Q: What is the target, and where does the binder sit?

A: It is an antibiotic biosynthesis monooxygenase from an unclassified Herbaspirillum, possibly just one domain. An antibody Fv sits across helices, strands and loops, on a site mixing hydrophobic and charged side chains. All structures and binding effects here are computed, not measured, and may be mistaken.

Q: These are the sequences, with each chain numbered sequentially rather than by an antibody scheme.

Target: MQKILISYSTRPERADENADLIRDVFDELRKTAPEGLRYMALRAANGQFFHFLQAPEGVEPFAQSEAFASFQWDIRTRLLAPAQRLDVTVVGSYGMTDDDS

Starting design: VH: EVQLQESGPSLVKPSQTLSLTCSVTGDSVTNHYRSWIRKFPGNKLEYMGYISFFGVANYHPSLKSRISITRDTSKNQYYLQLNSVTTEDTATYYCASEGDGVWGAGTTVTVSS VL: DIVLTQSPATLSVTPGDSVSLSCRASQSVGNNLHWYQQKSHESPRLLIKYASTLESGIPSRFSGSGSGTDFTLSINSVETEDFGMYFCQQDFAFPMTFGGGTKLEIK

Here is the predicted structure of the unmutated complex.
Amino acid sequence: MQKILISYSTRPERADENADLIRDVFDELRKTAPEGLRYMALRAANGQFFHFLQAPEGVEPFAQSEAFASFQWDIRTRLLAPAQRLDVTVVGSYGMTDDDS
Amino acid sequence: EVQLQESGPSLVKPSQTLSLTCSVTGDSVTNHYRSWIRKFPGNKLEYMGYISFFGVANYHPSLKSRISITRDTSKNQYYLQLNSVTTEDTATYYCASEGDGVWGAGTTVTVSS
Amino acid sequence: DIVLTQSPATLSVTPGDSVSLSCRASQSVGNNLHWYQQKSHESPRLLIKYASTLESGIPSRFSGSGSGTDFTLSINSVETEDFGMYFCQQDFAFPMTFGGGTKLEIK
Repeated sequence: MQKILISYSTRPERADENADLIRDVFDELRKTAPEGLRYMALRAANGQFFHFLQAPEGVEPFAQSEAFASFQWDIRTRLLAPAQRLDVTVVGSYGMTDDDS
Repeated sequence: EVQLQESGPSLVKPSQTLSLTCSVTGDSVTNHYRSWIRKFPGNKLEYMGYISFFGVANYHPSLKSRISITRDTSKNQYYLQLNSVTTEDTATYYCASEGDGVWGAGTTVTVSS
Repeated sequence: DIVLTQSPATLSVTPGDSVSLSCRASQSVGNNLHWYQQKSHESPRLLIKYASTLESGIPSRFSGSGSGTDFTLSINSVETEDFGMYFCQQDFAFPMTFGGGTKLEIK
């Protein structure tokens, strides 16, 4: 299982659009229910976004995702600086559930 | 030190598929957006497309019908496939990383019969 | 597509001269403008990112300025190793585009 953290800040006027595109990705994921993918996206009040995802090694869970391609298409126009990607190790986890777990 | 190296044929016949490999050393292929860029005779540069952290590719609209960019994380490589080539696709092809500005040395591909 | 227009097309100078290269965008790209150097038979080398940030390992004689539509790359006291092609590149809007280049050559 690979675990990845992506972080970036959007331009303020593009934050709502970015969030809406991410919601479309999650709507698609609820329909496709890809095996082994765990994914959470977070928006901070200051316009910073975080994507934490966990997937089997060597799997490309979004390769066929139309919603993800739409989210990604012009993402650079929405960002203040390049997104940062980190491989991470979970130090702890407790009660991580949302309304659509 | 991060290095990108292109490999593939130097000559492709019209109507065939051009296939190139970019081998990445000193970094994981998934750590940056990875792109393909070509330089035509006359020094015009064209950004062909990229594959993101998430493994999803986006392509220049003029190429979308015939281009594919993919990767293999176990080999630490990413690939360009350009279908139905013509002599107008003759160029030097570069693989490149977004953000850190690292490019391969380039590989010249001639399309001729 | 966003068109980047570089001028002059060729700039002939003597080592030790200070020079400025221009890049103009057909619409605003904010600070999403980057500068590359390419010498003959070499890969492009990133010099300046986000209009004005010097890439690690690039000599301080290089600097960038501008925002929006008008950008400048400056080289203070050109050295013999600086001759070659210079390209600007925008990544504000897809497709990303490059300028036509400025050739810096020895006078």

How do they meet?

A: Heavy CDR-H2 covers target I6, L53, F62 and F68 and hydrogen-bonds to Q72. CDR-H1 reaches target R85, heavy E98 pairs with target R76, and light CDR-L3 lies along target W73, R76 and T77. This design is the first reference.

Q: What does light M96W do?

A: Predicted affinity increases, and this design becomes the reference. Both side chains at this CDR-L3 position pack on target R76, but tryptophan's flat, electron-rich ring probably suits arginine better. Light D91 also gains a salt bridge and backbone hydrogen bond to R76, while heavy Y33 loses its packing there and heavy Y50 its hydrogen bond to target Q72.

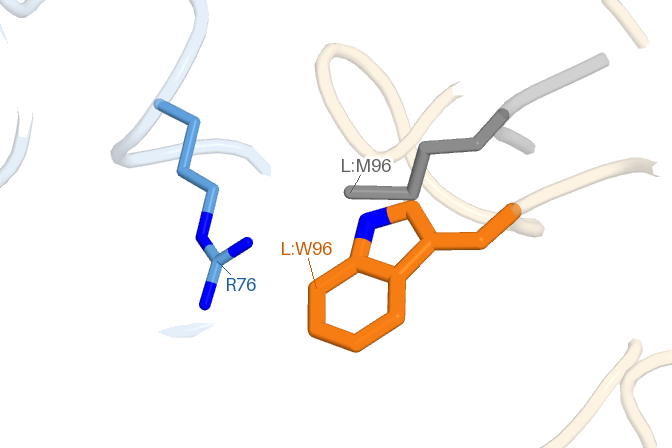
Light M96W beside target R76, with the old side chain gray, the new one orange and target residues blue. Throughout, dashed lines are the polar contacts of just the one model drawn; a bond that most other predictions lack is treated as absent in the text.

Q: And light F92R?

A: It is predicted to diminish binding sharply, so the reference stays. The CDR-L3 phenylalanine packs on target R76 and T77, whereas the arginine design has no reliable pose. Losing that ring and placing positive charge near target R11 and R76 are plausible causes.

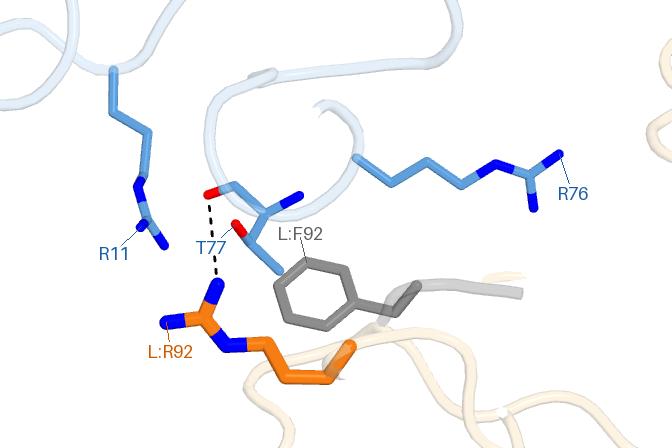
Light F92R with target R11, R76 and T77.

Q: How about heavy F53K + heavy G55N + light F92E?

A: Predicted binding is greatly reduced. In the reference's CDR-H2, heavy F53 rests against target R85, and heavy G55 grazes target E60 and A63. Both phenylalanines give way to charges, and the lysine might repel R85. With the new pose uncertain, no single mutation can be blamed.

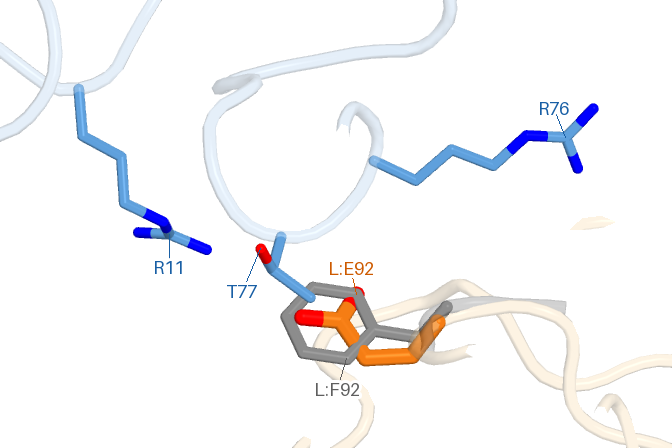
Light F92E, overlaid on the earlier pose, with target R11, R76 and T77.

Q: What comes of heavy N31I + light D91M + light A93G?

A: Predicted affinity decreases steeply, with no dependable pose. Heavy N31 in CDR-H1 only brushes target Q2 and R85, as light A93 in CDR-L3 does target T77. Light D91 holds a salt bridge to target R76 that methionine cannot make, so it is the likeliest culprit, though untested alone.

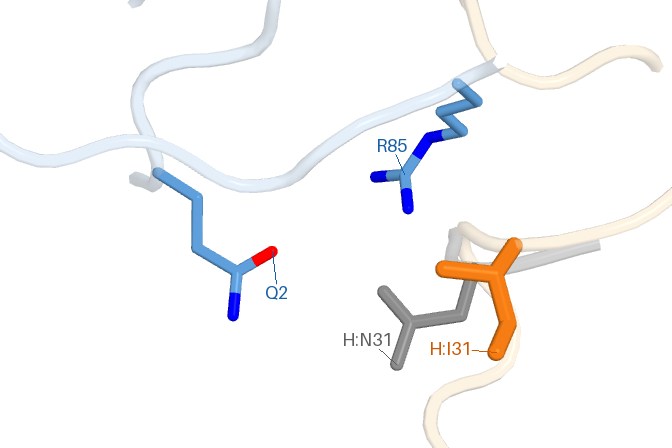
Heavy N31I, overlaid on the earlier pose, with target Q2 and R85.

Q: Light N32Y + light Y50I + light F94L?

A: This design is predicted to impair binding. In CDR-L1, light Y32 adds packing on target R11 and L80, but in CDR-L2, light I50 gives up the tyrosine's contact with target P82. Light L94 in CDR-L3 keeps target W73 and adds D74. Heavy V56 and N58 lose hydrogen bonds to target Q72 while heavy Y33 and Y50 gain them, so the cost is hard to locate.

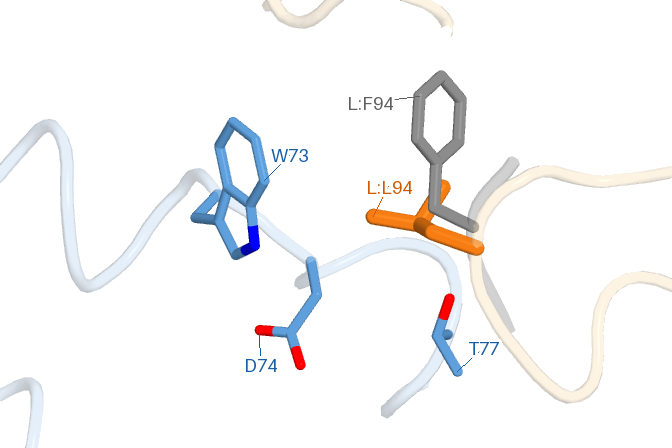
Light F94L, with the old binder overlaid on the new pose, beside target W73, D74 and T77.

Q: What about heavy T30V + heavy Y50F + light Y50E?

A: Predicted binding is essentially unchanged, so the reference stays. Heavy V30 in CDR-H1 gains a backbone hydrogen bond to target R85, and heavy N58 gains one to target A69. Heavy F50 in CDR-H2 loosens against target Q72, and light E50 lets go of target P82. Either these contacts matter little or their effects cancel.

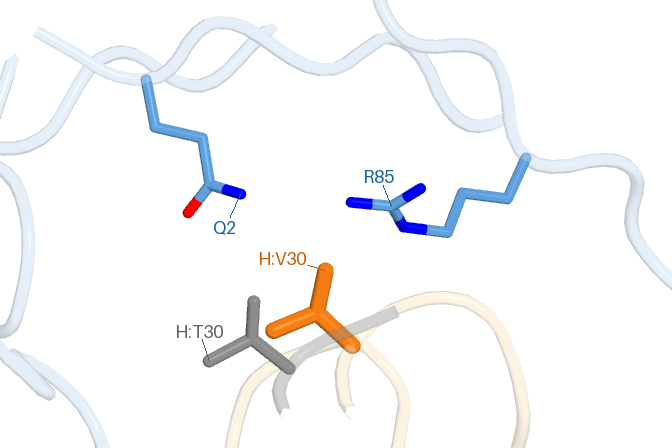
Heavy T30V with target Q2 and R85.

Q: And heavy Y33R + heavy F53Y + light F92Y?

A: Predicted affinity decreases greatly, leaving no trustworthy pose. Heavy Y33 in CDR-H1 skims target R76, so an arginine there could be repelled. The other mutations add hydroxyls to rings lying against target R85, R76 and T77, and burying a hydroxyl without a partner can be costly. These explanations cannot be separated.

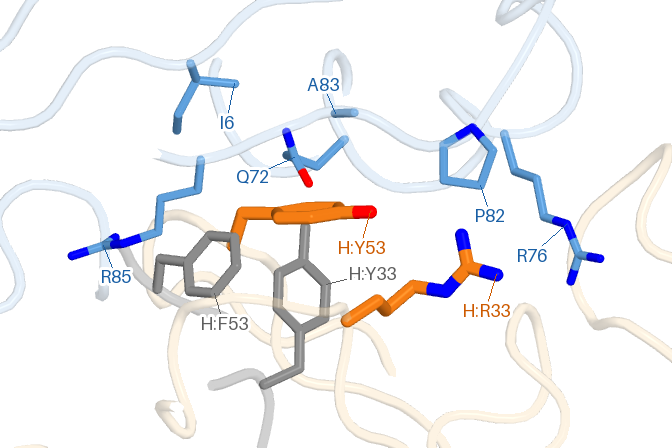
Heavy F53Y and heavy Y33R with target I6, Q72, R76, P82, A83 and R85.

Q: How does heavy Y50L + heavy F53D + heavy F54R fare?

A: It is predicted to impair binding severely, and its placement is uncertain. CDR-H2 loses the rings that meet target Q72 and R85, along with heavy F54, which nestles among target I6, L53, F62 and F68. A charged arginine seems especially ill suited to that hydrophobic pocket.

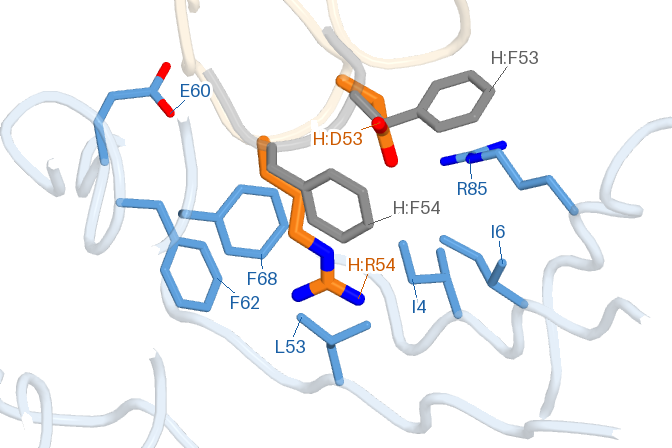
Heavy F54R and heavy F53D, overlaid on the earlier pose, with target I6, L53, F62, F68 and R85.

Q: What happens with heavy N31Q + heavy Y33S + heavy F54W?

A: Predicted binding is improved, and all three mutations enter the reference. Heavy W54 keeps the phenylalanine's pocket contacts and also reaches target H51. Heavy Q31 remains marginal at target R85, heavy S33 drops a faint contact with target R76, and heavy Y50 stops packing on target Q72. A better-filled pocket is the natural inference, although the tryptophan is not tested alone.

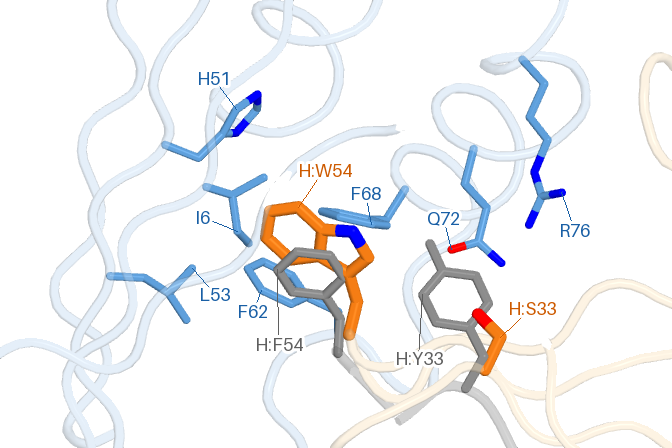
Heavy F54W and heavy Y33S with target I6, H51, L53, F62, F68, Q72 and R76.

Q: What does heavy N58D do?

A: It leaves predicted binding about the same and is not kept. At this CDR-H2 position, aspartate preserves the hydrogen bond to target Q72 and the packing on target W73. The bond to target A69's backbone disappears, as does some packing on Q72 and heavy P61's contact with W73, apparently at little cost.

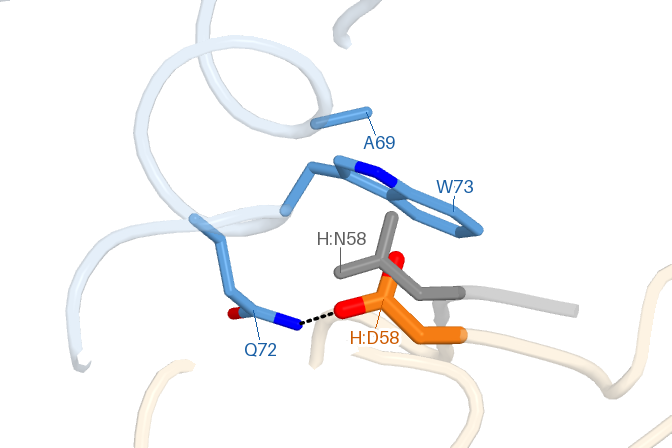
Heavy N58D with target A69, Q72 and W73.

Q: And light A93T?

A: Predicted binding is effectively unchanged, so alanine stays. Threonine brushes target D74 as well as T77 but engages neither firmly, which may explain why it adds nothing evident.

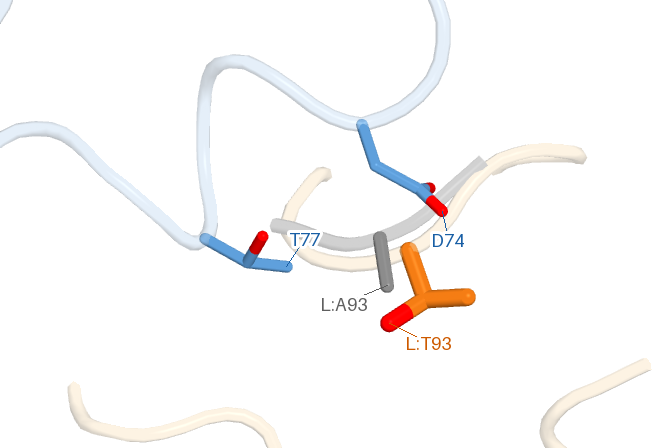
Light A93T with target D74 and T77.

Q: How about heavy F53L + heavy N58D + light A93F?

A: Together they are predicted to boost binding, giving a new reference. Heavy L53 keeps target I6 and R85, adds A83 and makes a backbone hydrogen bond to R85. Light F93 packs on target T77, which alanine hardly reaches. Nearby, heavy Q31 bonds to target R85's backbone, and heavy W54 trades target L53 for F71. Since heavy N58D alone is neutral, the gain probably comes from one or both of the other mutations.

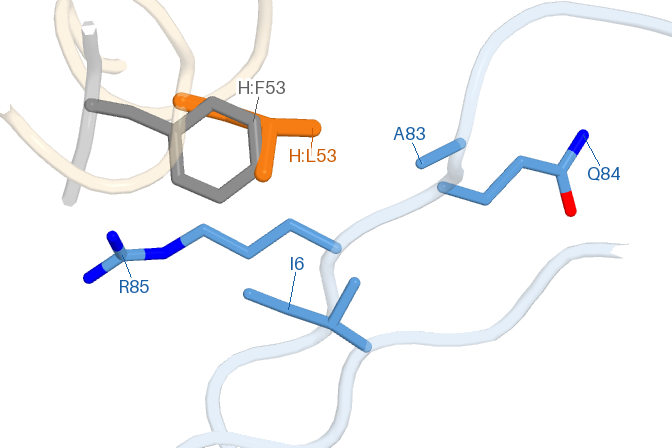
Heavy F53L with target I6, A83, Q84 and R85.

Q: Heavy G55P?

A: Predicted affinity decreases. Proline packs on target E60, which glycine only grazes, but heavy R71 in the framework loses its salt bridge and packing with E60. The rigid ring may distort the CDR-H2 turn or crowd that pair. New contacts from heavy W54 to target L53 and light N32 to target R11 do not compensate.

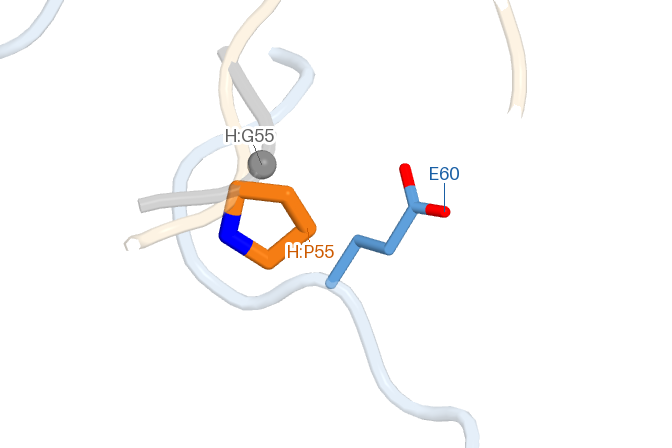
Heavy G55P with target E60.

Q: What comes of heavy Y50S + heavy L53D + light W96D?

A: Predicted binding is much reduced, even though heavy D53 forms a salt bridge with target R85 and light D96 forms one with target R76. Leucine's packing on target I6 and A83 is gone, as is tryptophan's on R76, and heavy S50 has no steady contact. Charge pairing seems a poor replacement for nonpolar packing here, perhaps because carboxylates are costly to strip of water.

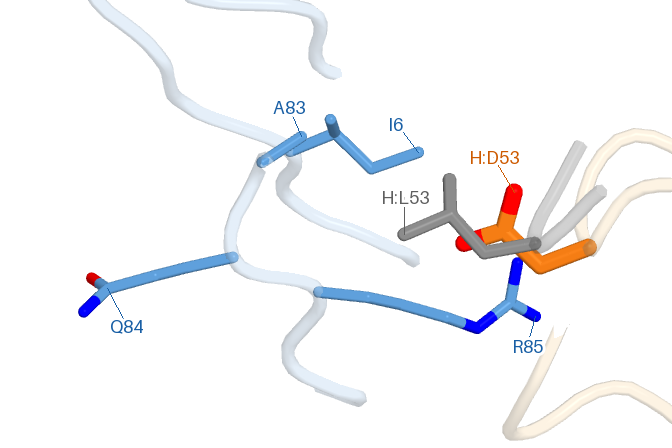
Heavy L53D with target I6, A83, Q84 and R85.

Q: And heavy S52T + heavy D58W + light F93S?

A: This design is predicted to diminish binding strongly. Heavy T52 in CDR-H2 keeps serine's hydrogen bond to target Q72. Heavy W58 packs on target A69, Q72 and W73 but lacks aspartate's bond to Q72, and heavy V56 loses its backbone bond there too. Light S93 exchanges packing on target T77 for a hydrogen bond to D74. The weakened network around Q72 may contribute.

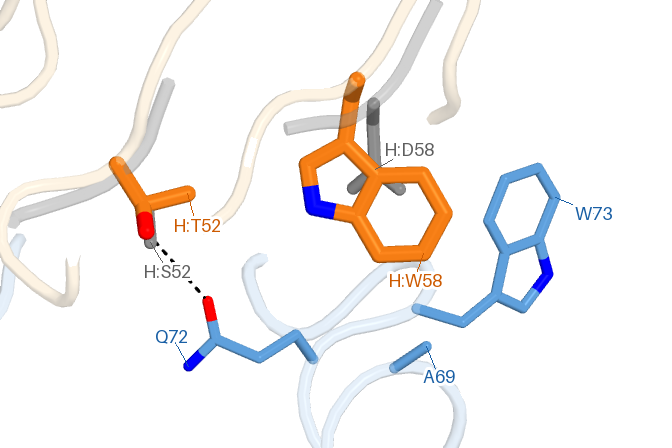
Heavy D58W and heavy S52T with target A69, Q72 and W73.

Q: What about heavy Y50E + heavy W54F + heavy G55R?

A: Predicted affinity decreases drastically, and no credible pose emerges. Heavy W54 gives up some bulk against target I6, H51, F68 and F71, but phenylalanine serves there in earlier references. Suspicion therefore falls more on the new charges, one near target Q72 and one replacing the glycine beside target E60.

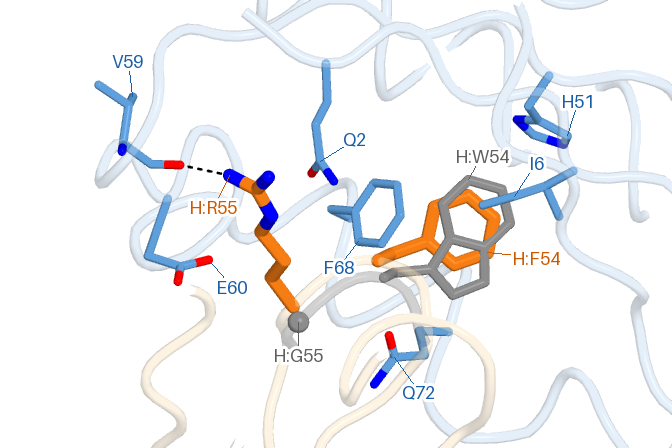
Heavy W54F and heavy G55R with target I6, H51, E60, F68 and Q72.

Q: How does heavy A57M + light F92L + light F93W fare?

A: Predicted binding is reduced. Heavy M57 in CDR-H2 stays marginal at target Q72, while light L92 and W93 both keep target T77, the leucine adding R76. However, light F94 loses its packing on target W73 and its backbone hydrogen bond to D74. Reshaping its neighbors may shift CDR-L3 out of place.

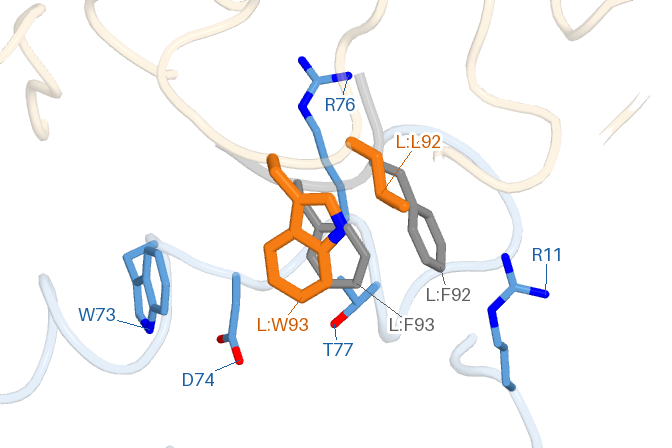
Light F92L and light F93W with target R11, W73, D74, R76 and T77.

Q: And heavy S52E + heavy L53F + heavy E98S?

A: The combination is predicted to impair binding. Heavy E52 leans on target Q72 without serine's hydrogen bond. Heavy F53 gains target I4 but loses A83 and the backbone bond to R85. In CDR-H3, heavy S98 abandons the salt bridge to target R76 and the packing on R76 and P82. Any of these losses could matter.

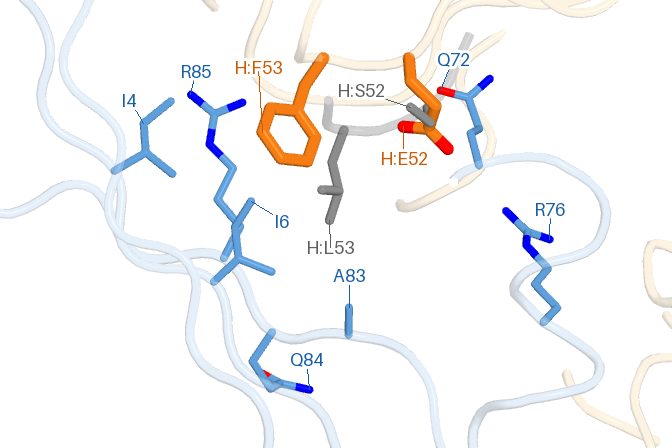
Heavy L53F and heavy S52E with target I4, I6, Q72, R76, A83 and R85.

Q: Which design is best overall?

A: The one carrying heavy N31Q + heavy Y33S + heavy F53L + heavy F54W + heavy N58D + light A93F + light M96W. Its predicted binding is greatly improved over the start, and its modelled interface is confident.

Final design: VH: EVQLQESGPSLVKPSQTLSLTCSVTGDSVTQHSRSWIRKFPGNKLEYMGYISLWGVADYHPSLKSRISITRDTSKNQYYLQLNSVTTEDTATYYCASEGDGVWGAGTTVTVSS VL: DIVLTQSPATLSVTPGDSVSLSCRASQSVGNNLHWYQQKSHESPRLLIKYASTLESGIPSRFSGSGSGTDFTLSINSVETEDFGMYFCQQDFFFPWTFGGGTKLEIK

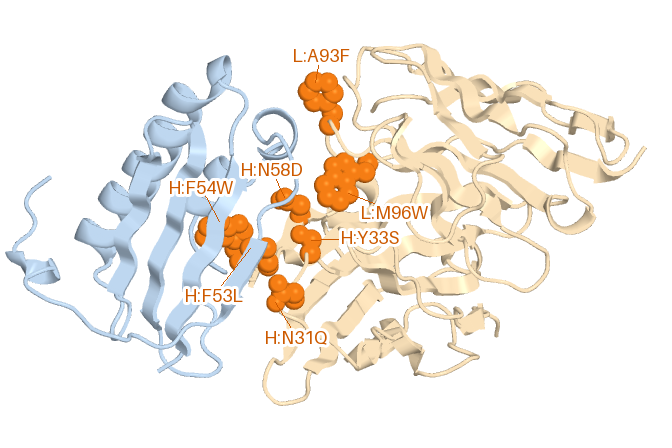
The whole final complex, with the target pale blue, the binder pale orange and side chains differing from the start as orange spheres.

Q: What does this target want from a binder?

A: The predictions favor a large aromatic at heavy 54 for the pocket around target I6, H51, F68 and F71, with leucine at heavy 53 against target I6, A83 and R85. Target Q72 suits compact hydrogen-bonding partners: heavy S52, asparagine or aspartate at heavy 58, and the backbone of heavy V56. Target R76 suits light W96 flanked by the acids light D91 and heavy E98. Phenylalanines at light 92 to 94 cover target T77 and W73, and glycine at heavy 55 accommodates the salt bridge from heavy R71 to target E60.

The predictions disfavor arginine at light 92 and proline at heavy 55. Less certainly, since the evidence comes from combined mutations, they argue against charges at heavy 53 or 54, removing the acids around target R76, and trading nonpolar packing for extra salt bridges.